# Side-chain requirements for a nanobody against a Nitrospinota glutaredoxin

The site considered here, on a glutaredoxin from Nitrospinota, mixes hydrophobic side chains with acidic ones and with exposed backbone, across strands, loops and a helix. A binder must cover the nonpolar surface without depriving the polar groups of hydrogen-bond partners. Structures and binding effects alike are computed here, not measured.

Target sequence: MKSISLIYSSSCPNYKPTRQMLEEIGLAFIEINQDDLHEGCFGKNFSSPTVLVDNDIVIFGGETDSSEGACTTNLPDNEELRNLLSGLT

Starting nanobody: QVKLEESGGGLVQAGRSLRLSCAASEHLRFIFSLGWFRQAPGKERESVAVIRLVDDDTSYADSVKGRFTISRDNAKKTLYLQMNSLKPEDTAVYYCAAARTYRGPFDSWGQGTQVTVSS

Backbone model:
Amino acid sequence: MKSISLIYSSSCPNYKPTRQMLEEIGLAFIEINQDDLHEGCFGKNFSSPTVLVDNDIVIFGGETDSSEGACTTNLPDNEELRNLLSGLT
Amino acid sequence: QVKLEESGGGLVQAGRSLRLSCAASEHLRFIFSLGWFRQAPGKERESVAVIRLVDDDTSYADSVKGRFTISRDNAKKTLYLQMNSLKPEDTAVYYCAAARTYRGPFDSWGQGTQVTVSS
């Protein structure tokens, strides 16, 4: 069974439209709040928001050298996100 | 950084086929897409084929459509390029590459493998 993870930090509030899009699509997903993570923990060194499948494949976002102030700049709109995720429903 | 290694290049007669492989030196994670690029002498590097990992959606350069097929082995995370009906114009150094982010650049590259198609 494939899993979807939403990785985010509260310092980058643009994750909120992403959460809303995931909810509207109706896919189950796990939230990973970077504010709760220690240095070196899985999820810490990703831009906010990042969406992963099976904690492996990037939908959008991705790894960074640092989690500090790393806001994702290339966010898909609803149509693009649906297209990227259509095979997982 | 992950190192990518191409293999399967060589000299081949026009009309024949060749299959290229690309393997990672380490486990390849957090990738949005993989692709094959080529560069002929005196020309700029060009995209040949790209595959999106989430759904295996593919795109091809017009010059190779119907002749080349990009594919991958999910278990091994190995990328392939099947090249059929080869033409002298396909002669180039072929590179595999990875893009780590949605709409981001291909930022991980192999060293390349030479493909030479004789008439």

Numbering is sequential along each chain, not by an antibody scheme. Each trial edits the nanobody and is compared with the reference, the best design up to that point.

## Trial 1: F32M/T101N

With F32M in CDR1 and T101N in CDR3, computed binding goes down. Binder F32 rests against target I59 and L84, whereas methionine only grazes these and V58. Binder N101 gains a hydrogen bond to the backbone of target G61, which threonine merely brushes. Lost ring packing may outweigh that bond, but the edits are not separated.

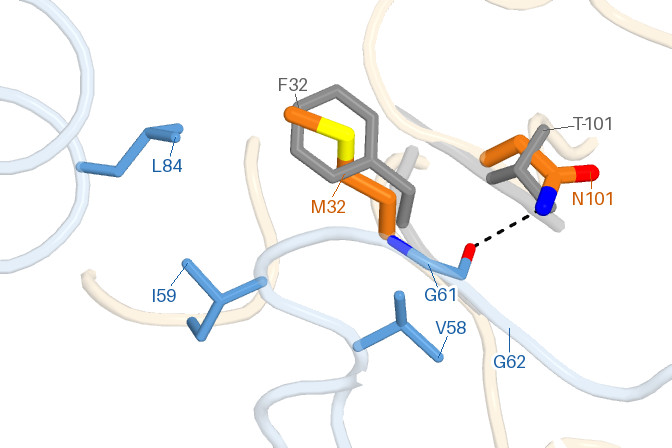
F32M/T101N near target V58, I59, G61, G62 and L84, with old side chains gray, new ones orange and target residues blue. These views use one predicted model apiece and draw its polar contacts as dashes; some don't hold up in repeat predictions, and the text doesn't count them.

## Trial 2: Y102I

Y102I, in CDR3, is predicted to diminish binding sharply. The tyrosine lies against target F60, P76, E80 and L84 and hydrogen-bonds to E80. With isoleucine, the complex cannot be modelled reliably. The shorter side chain lacks both ring and hydroxyl, so hydrophobicity alone appears insufficient.

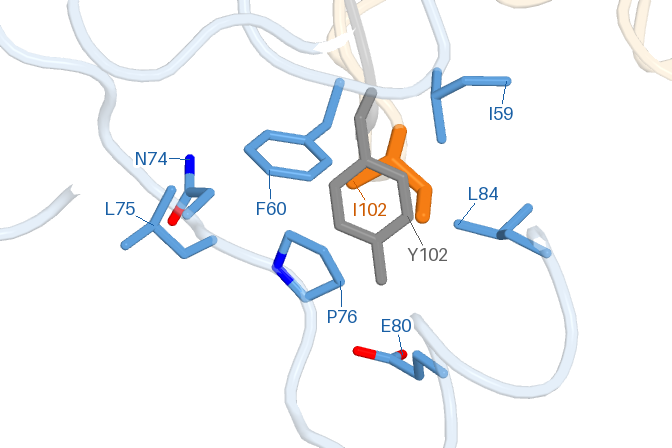
Y102I with target F60, P76, E80 and L84.

## Trial 3: F32Y/Y102S

F32Y/Y102S underperforms badly in silico, and its placement on the target is uncertain. Binder position 32 gains a hydroxyl beside the nonpolar target I59 and L84. At binder position 102, serine keeps a hydroxyl but probably cannot reach target E80 or cover F60 and P76. Either edit could contribute.

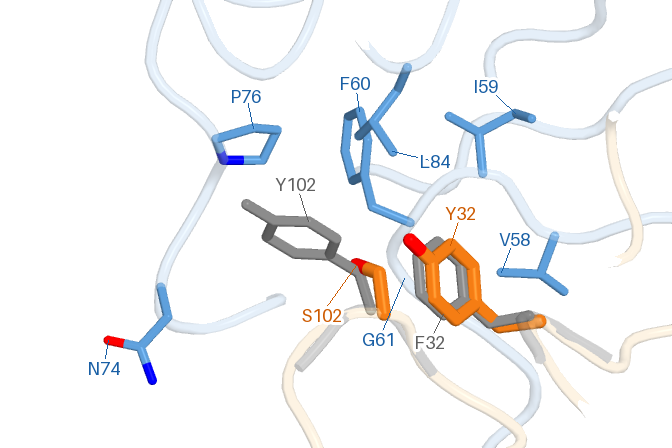
F32Y/Y102S with target I59, F60, P76 and L84.

## Trial 4: I31P

Computed binding falls steeply with I31P, in CDR1. Binder I31 forms a backbone-to-backbone hydrogen bond with V58, in a target strand. Proline has no amide hydrogen and restricts backbone geometry, either of which could upset this pairing. No dependable complex emerges.

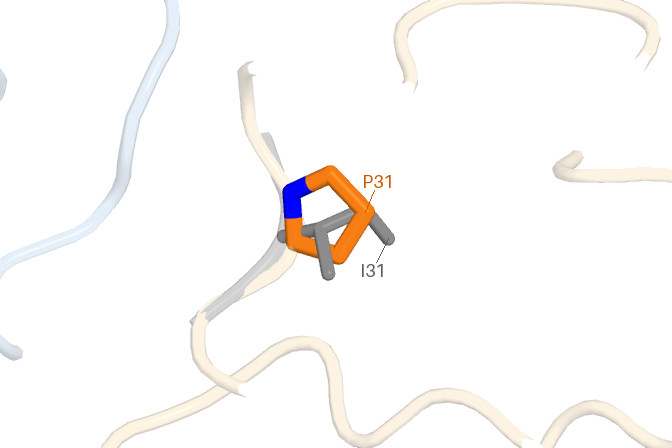
I31P, with the variant laid onto the reference pose.

## Trial 5: F30W

F30W, also in CDR1, is predicted to diminish binding greatly. Binder F30 nestles among target F42, F46, L52, D56 and E63, while its backbone hydrogen-bonds to that of D56. The tryptophan variant has no well-defined pose. Its larger ring system may not fit a space that suits a phenyl group.

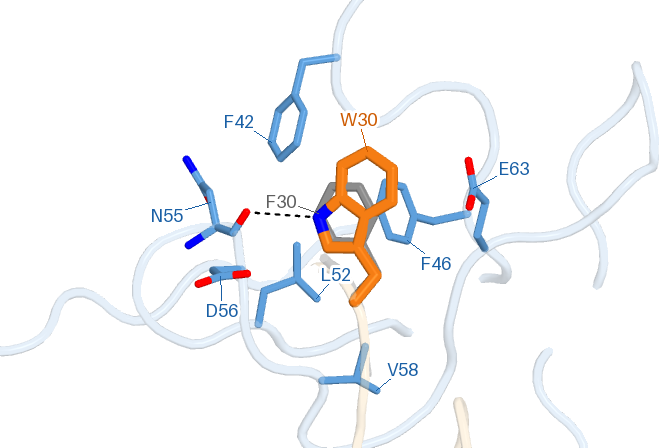
F30W with target F42, F46, L52, D56 and E63.

## Trial 6: Y102V

Y102V sends computed binding far down and leaves the docking unresolved. Valine is smaller still than isoleucine, and presumably can neither span target F60, P76 and L84 nor supply the tyrosine's hydrogen bond to E80.

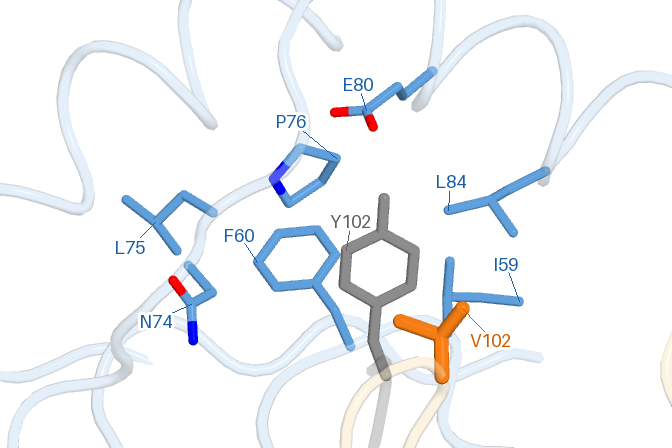
Y102V with target F60, P76, E80 and L84.

## Trial 7: I31L

I31L underperforms by a wide margin in silico. The reference contact with target V58 runs through the backbone, so it does not explain why an isomeric side chain leaves no reliable pose. One possibility is that isoleucine's β-branching favors the extended conformation needed for pairing, which leucine supports less well.

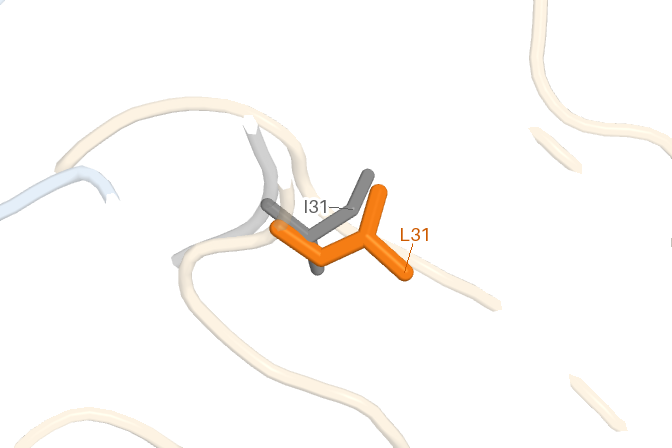
I31L, with the variant laid onto the reference pose.

## Trial 8: L53Y/Y102W

Combining L53Y in CDR2 with Y102W is predicted to diminish binding severely. Binder L53 makes only glancing contact with target I57, and tyrosine adds bulk there. Tryptophan keeps position 102 aromatic but changes its shape and removes the hydroxyl suited to target E80. The model settles on no trustworthy arrangement, and neither edit can be singled out.

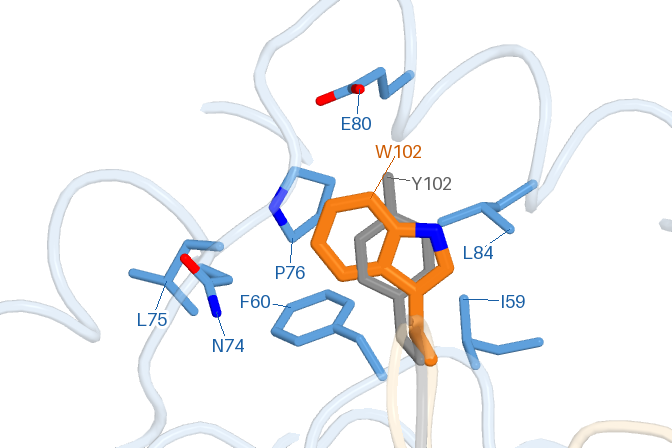
Y102W, one edit of the pair, with target F60, P76, E80 and L84.

## Trial 9: I31V

With I31V, computed binding goes up. Valine keeps the backbone hydrogen bond to target V58, so the direct contact does not account for the gain. Like isoleucine, and unlike leucine or proline, it is β-branched, and its smaller size may let CDR1 settle more easily. The edit is carried forward into the reference.

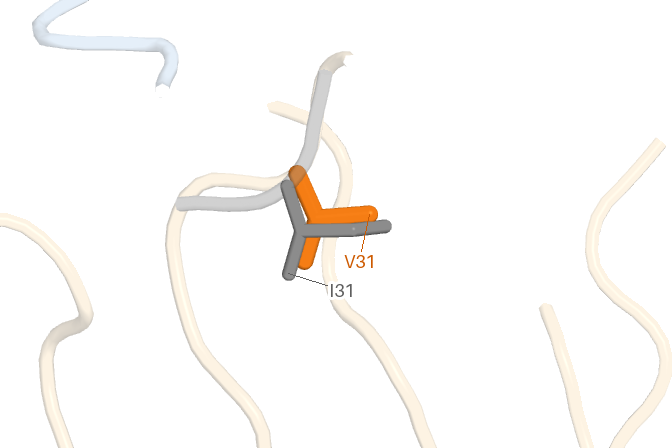
Close-up of I31V.

## Trial 10: F30K

F30K is predicted to diminish binding drastically, with no credible pose remaining. Lysine might seem a partner for target D56 and E63, but the phenyl ring it replaces also contacts F42, F46 and L52. A flexible, charged chain is probably a poor substitute against those nonpolar residues.

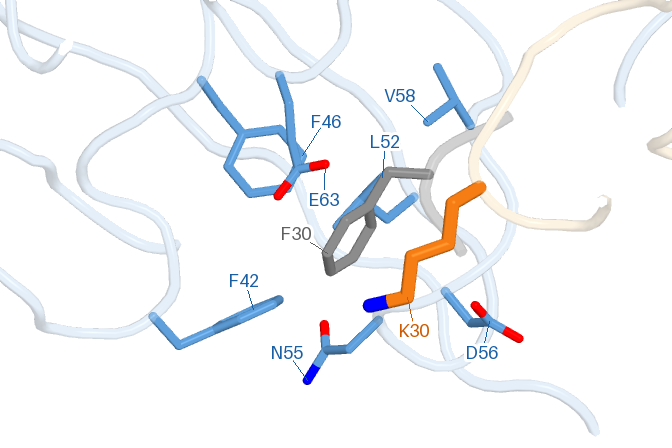
F30K with target F42, F46, L52, D56 and E63.

## Trial 11: F32Y

On its own, F32Y underperforms in silico. The ring keeps target I59 but trades L84 for V58. Contacts present in the current reference also disappear: binder R52 loses its hydrogen bond to target N83, binder L53 its packing against target I57, and binder T101 its hydrogen bond to the target G61 backbone. Accommodating the hydroxyl seems to shift all three CDRs against the target.

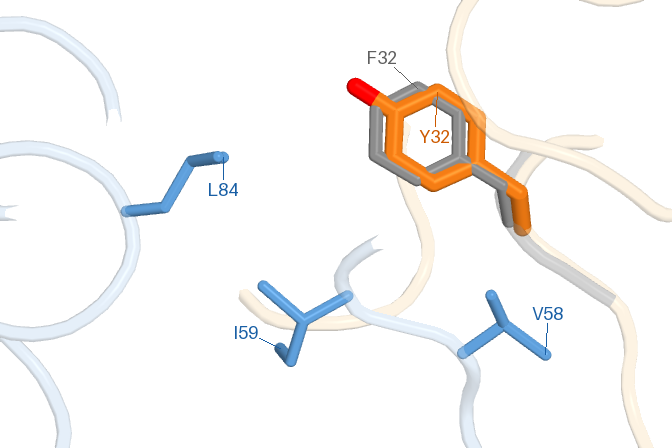
F32Y with target V58, I59 and L84.

## Trial 12: F30R

Computed binding drops heavily with F30R, and the binder's position becomes uncertain. Arginine offers a flat, charged group that could stack on a ring or pair with target D56 or E63. Even so, it apparently cannot replace the nonpolar contact of phenylalanine with target F42, F46 and L52.

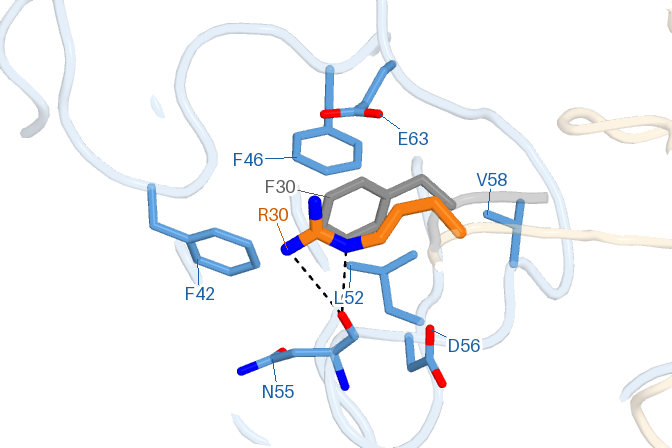
F30R with target F42, F46, L52, D56 and E63.

## Trial 13: R29S/L53Y

R29S in CDR1, together with L53Y, underperforms markedly in silico. Binder R29 hydrogen-bonds to the backbone of target N55, which serine may be too short to reach, and binder L53 now rests against target I57. No convincing complex forms in the model. L53Y also features in trial 8 but is never tested alone, so its share remains unclear.

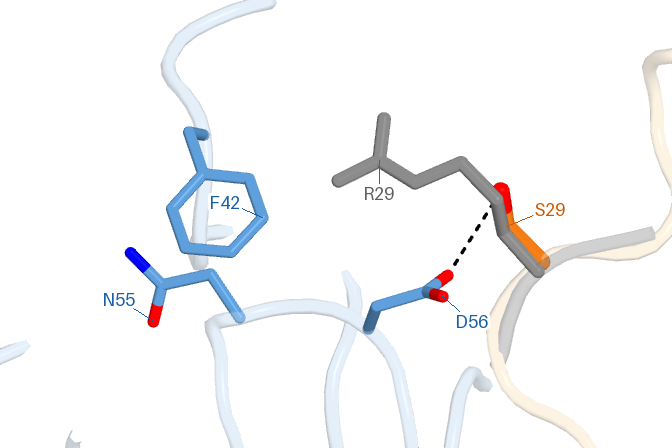
R29S, one edit of the pair, with target F42, N55 and D56.

## Trial 14: F30T

F30T is predicted to diminish binding substantially, and its binding mode is undetermined. Threonine, small and polar, would leave much of target F42, F46 and L52 uncovered. The β-branching that seems to suit binder position 31 does not appear to compensate for a missing ring next door.

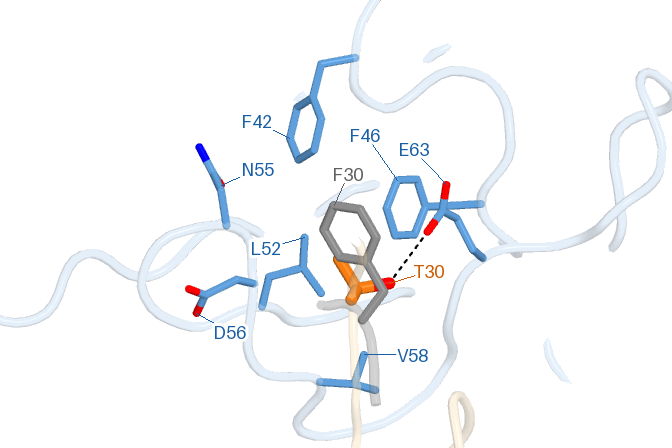
F30T with target F42, F46, L52, D56 and E63.

## Trial 15: R103G/D107S

The CDR3 pair R103G/D107S is predicted to boost binding. Binder R103 lies against target N74 and forms a salt bridge with E80. Glycine gives up that bridge and hydrogen-bonds to N74 through its backbone, while binder Y102 gains contact with target L75. Binder position 107 has no persistent target contact as aspartate or serine.

Glycine's conformational freedom may let CDR3 fit more closely, although an indirect effect of removing the charge at 107 cannot be excluded. Both edits join I31V in the reference.

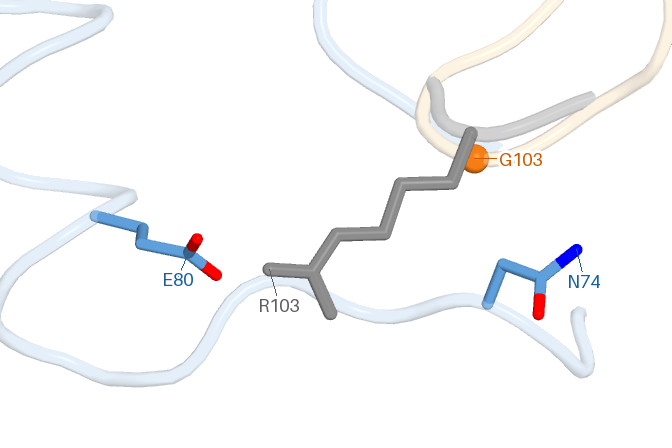
R103G, one edit of the pair, with target N74 and E80.

## Trial 16: R29H

R29H leaves computed binding essentially unchanged. The arginine's hydrogen bond to the target N55 backbone gives way to one from histidine to target D56, and binder F30 gains a backbone hydrogen bond to D56. These polar contacts appear roughly interchangeable, and the reference keeps R29.

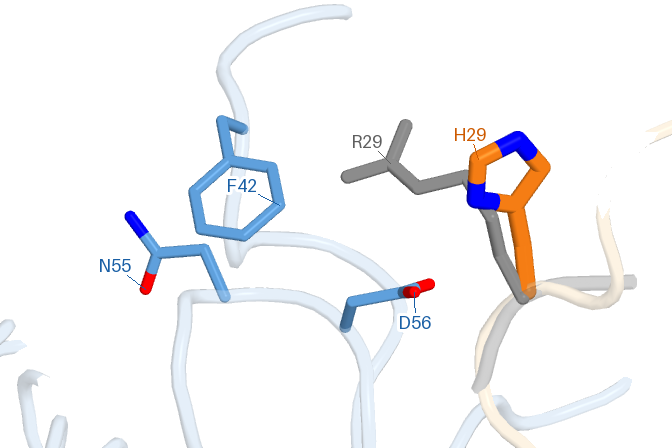
R29H with target F42, N55 and D56.

## Trial 17: F30H/V31S

Under F30H/V31S, computed binding goes down sharply and no pose is well supported. Histidine puts a smaller, polar ring where phenylalanine meets target F42, F46 and L52. Serine removes β-branching from the residue paired with target V58. Both changes are plausible causes, given the earlier single edits, but their effects cannot be separated.

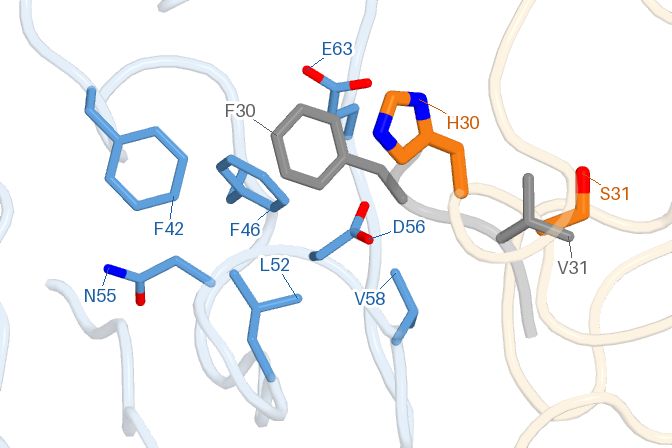
F30H/V31S with target F42, F46, L52, D56 and E63.

## Trial 18: R52I/G103N

R52I in CDR2, paired with G103N, underperforms greatly in silico. Binder R52 hydrogen-bonds to target N83 and leans on L84, whereas isoleucine cannot form that bond and only skims L84. Binder N103 retains just a marginal contact with target N74 in place of glycine's backbone hydrogen bond. Polar contacts are lost in both loops, and either loss may matter.

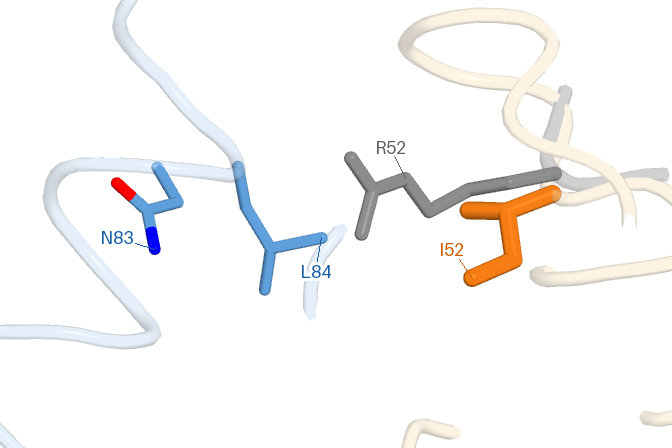
R52I, one edit of the pair, with target N83 and L84.

## The resulting design: I31V/R103G/D107S

The best design is the reference established in trial 15. It far outperforms the starting nanobody in silico, and its interface is predicted with confidence.

Final sequence: QVKLEESGGGLVQAGRSLRLSCAASEHLRFVFSLGWFRQAPGKERESVAVIRLVDDDTSYADSVKGRFTISRDNAKKTLYLQMNSLKPEDTAVYYCAAARTYGGPFSSWGQGTQVTVSS

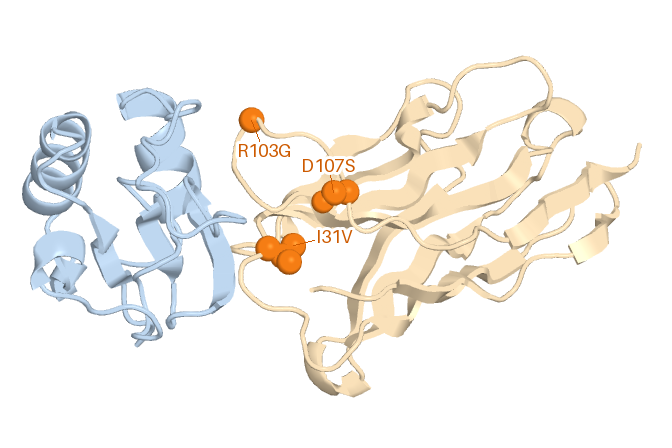
The whole final complex, with the target pale blue, the binder pale orange and side chains that differ from the start as orange spheres.

## What the target asks of a binder

The predictions favor an interface carried by aromatic binder residues. Position 30 calls for phenylalanine against target F42, F46 and L52. Position 102 calls for tyrosine, its ring against target F60, L75, P76 and L84 and its hydroxyl available to E80. Position 32 does best as phenylalanine against target I59 and L84.

Around these, the predictions favor a β-branched residue at binder position 31, valine over isoleucine, pairing with the target V58 backbone. Glycine at binder position 103, introduced with serine at 107, bonds to target N74, and the salt bridge to E80 appears dispensable. Binder position 29 accepts arginine or histidine as a hydrogen-bonding partner. The supporting binder residues R52, L53, V54 and T101, which meet target N83, I57, I59 and G61 respectively, are reasonable to keep, though none is edited alone.

The predictions argue against charged, small polar or oversized side chains at binder position 30, proline or leucine at 31, an added hydroxyl at 32, and short aliphatic side chains at 102.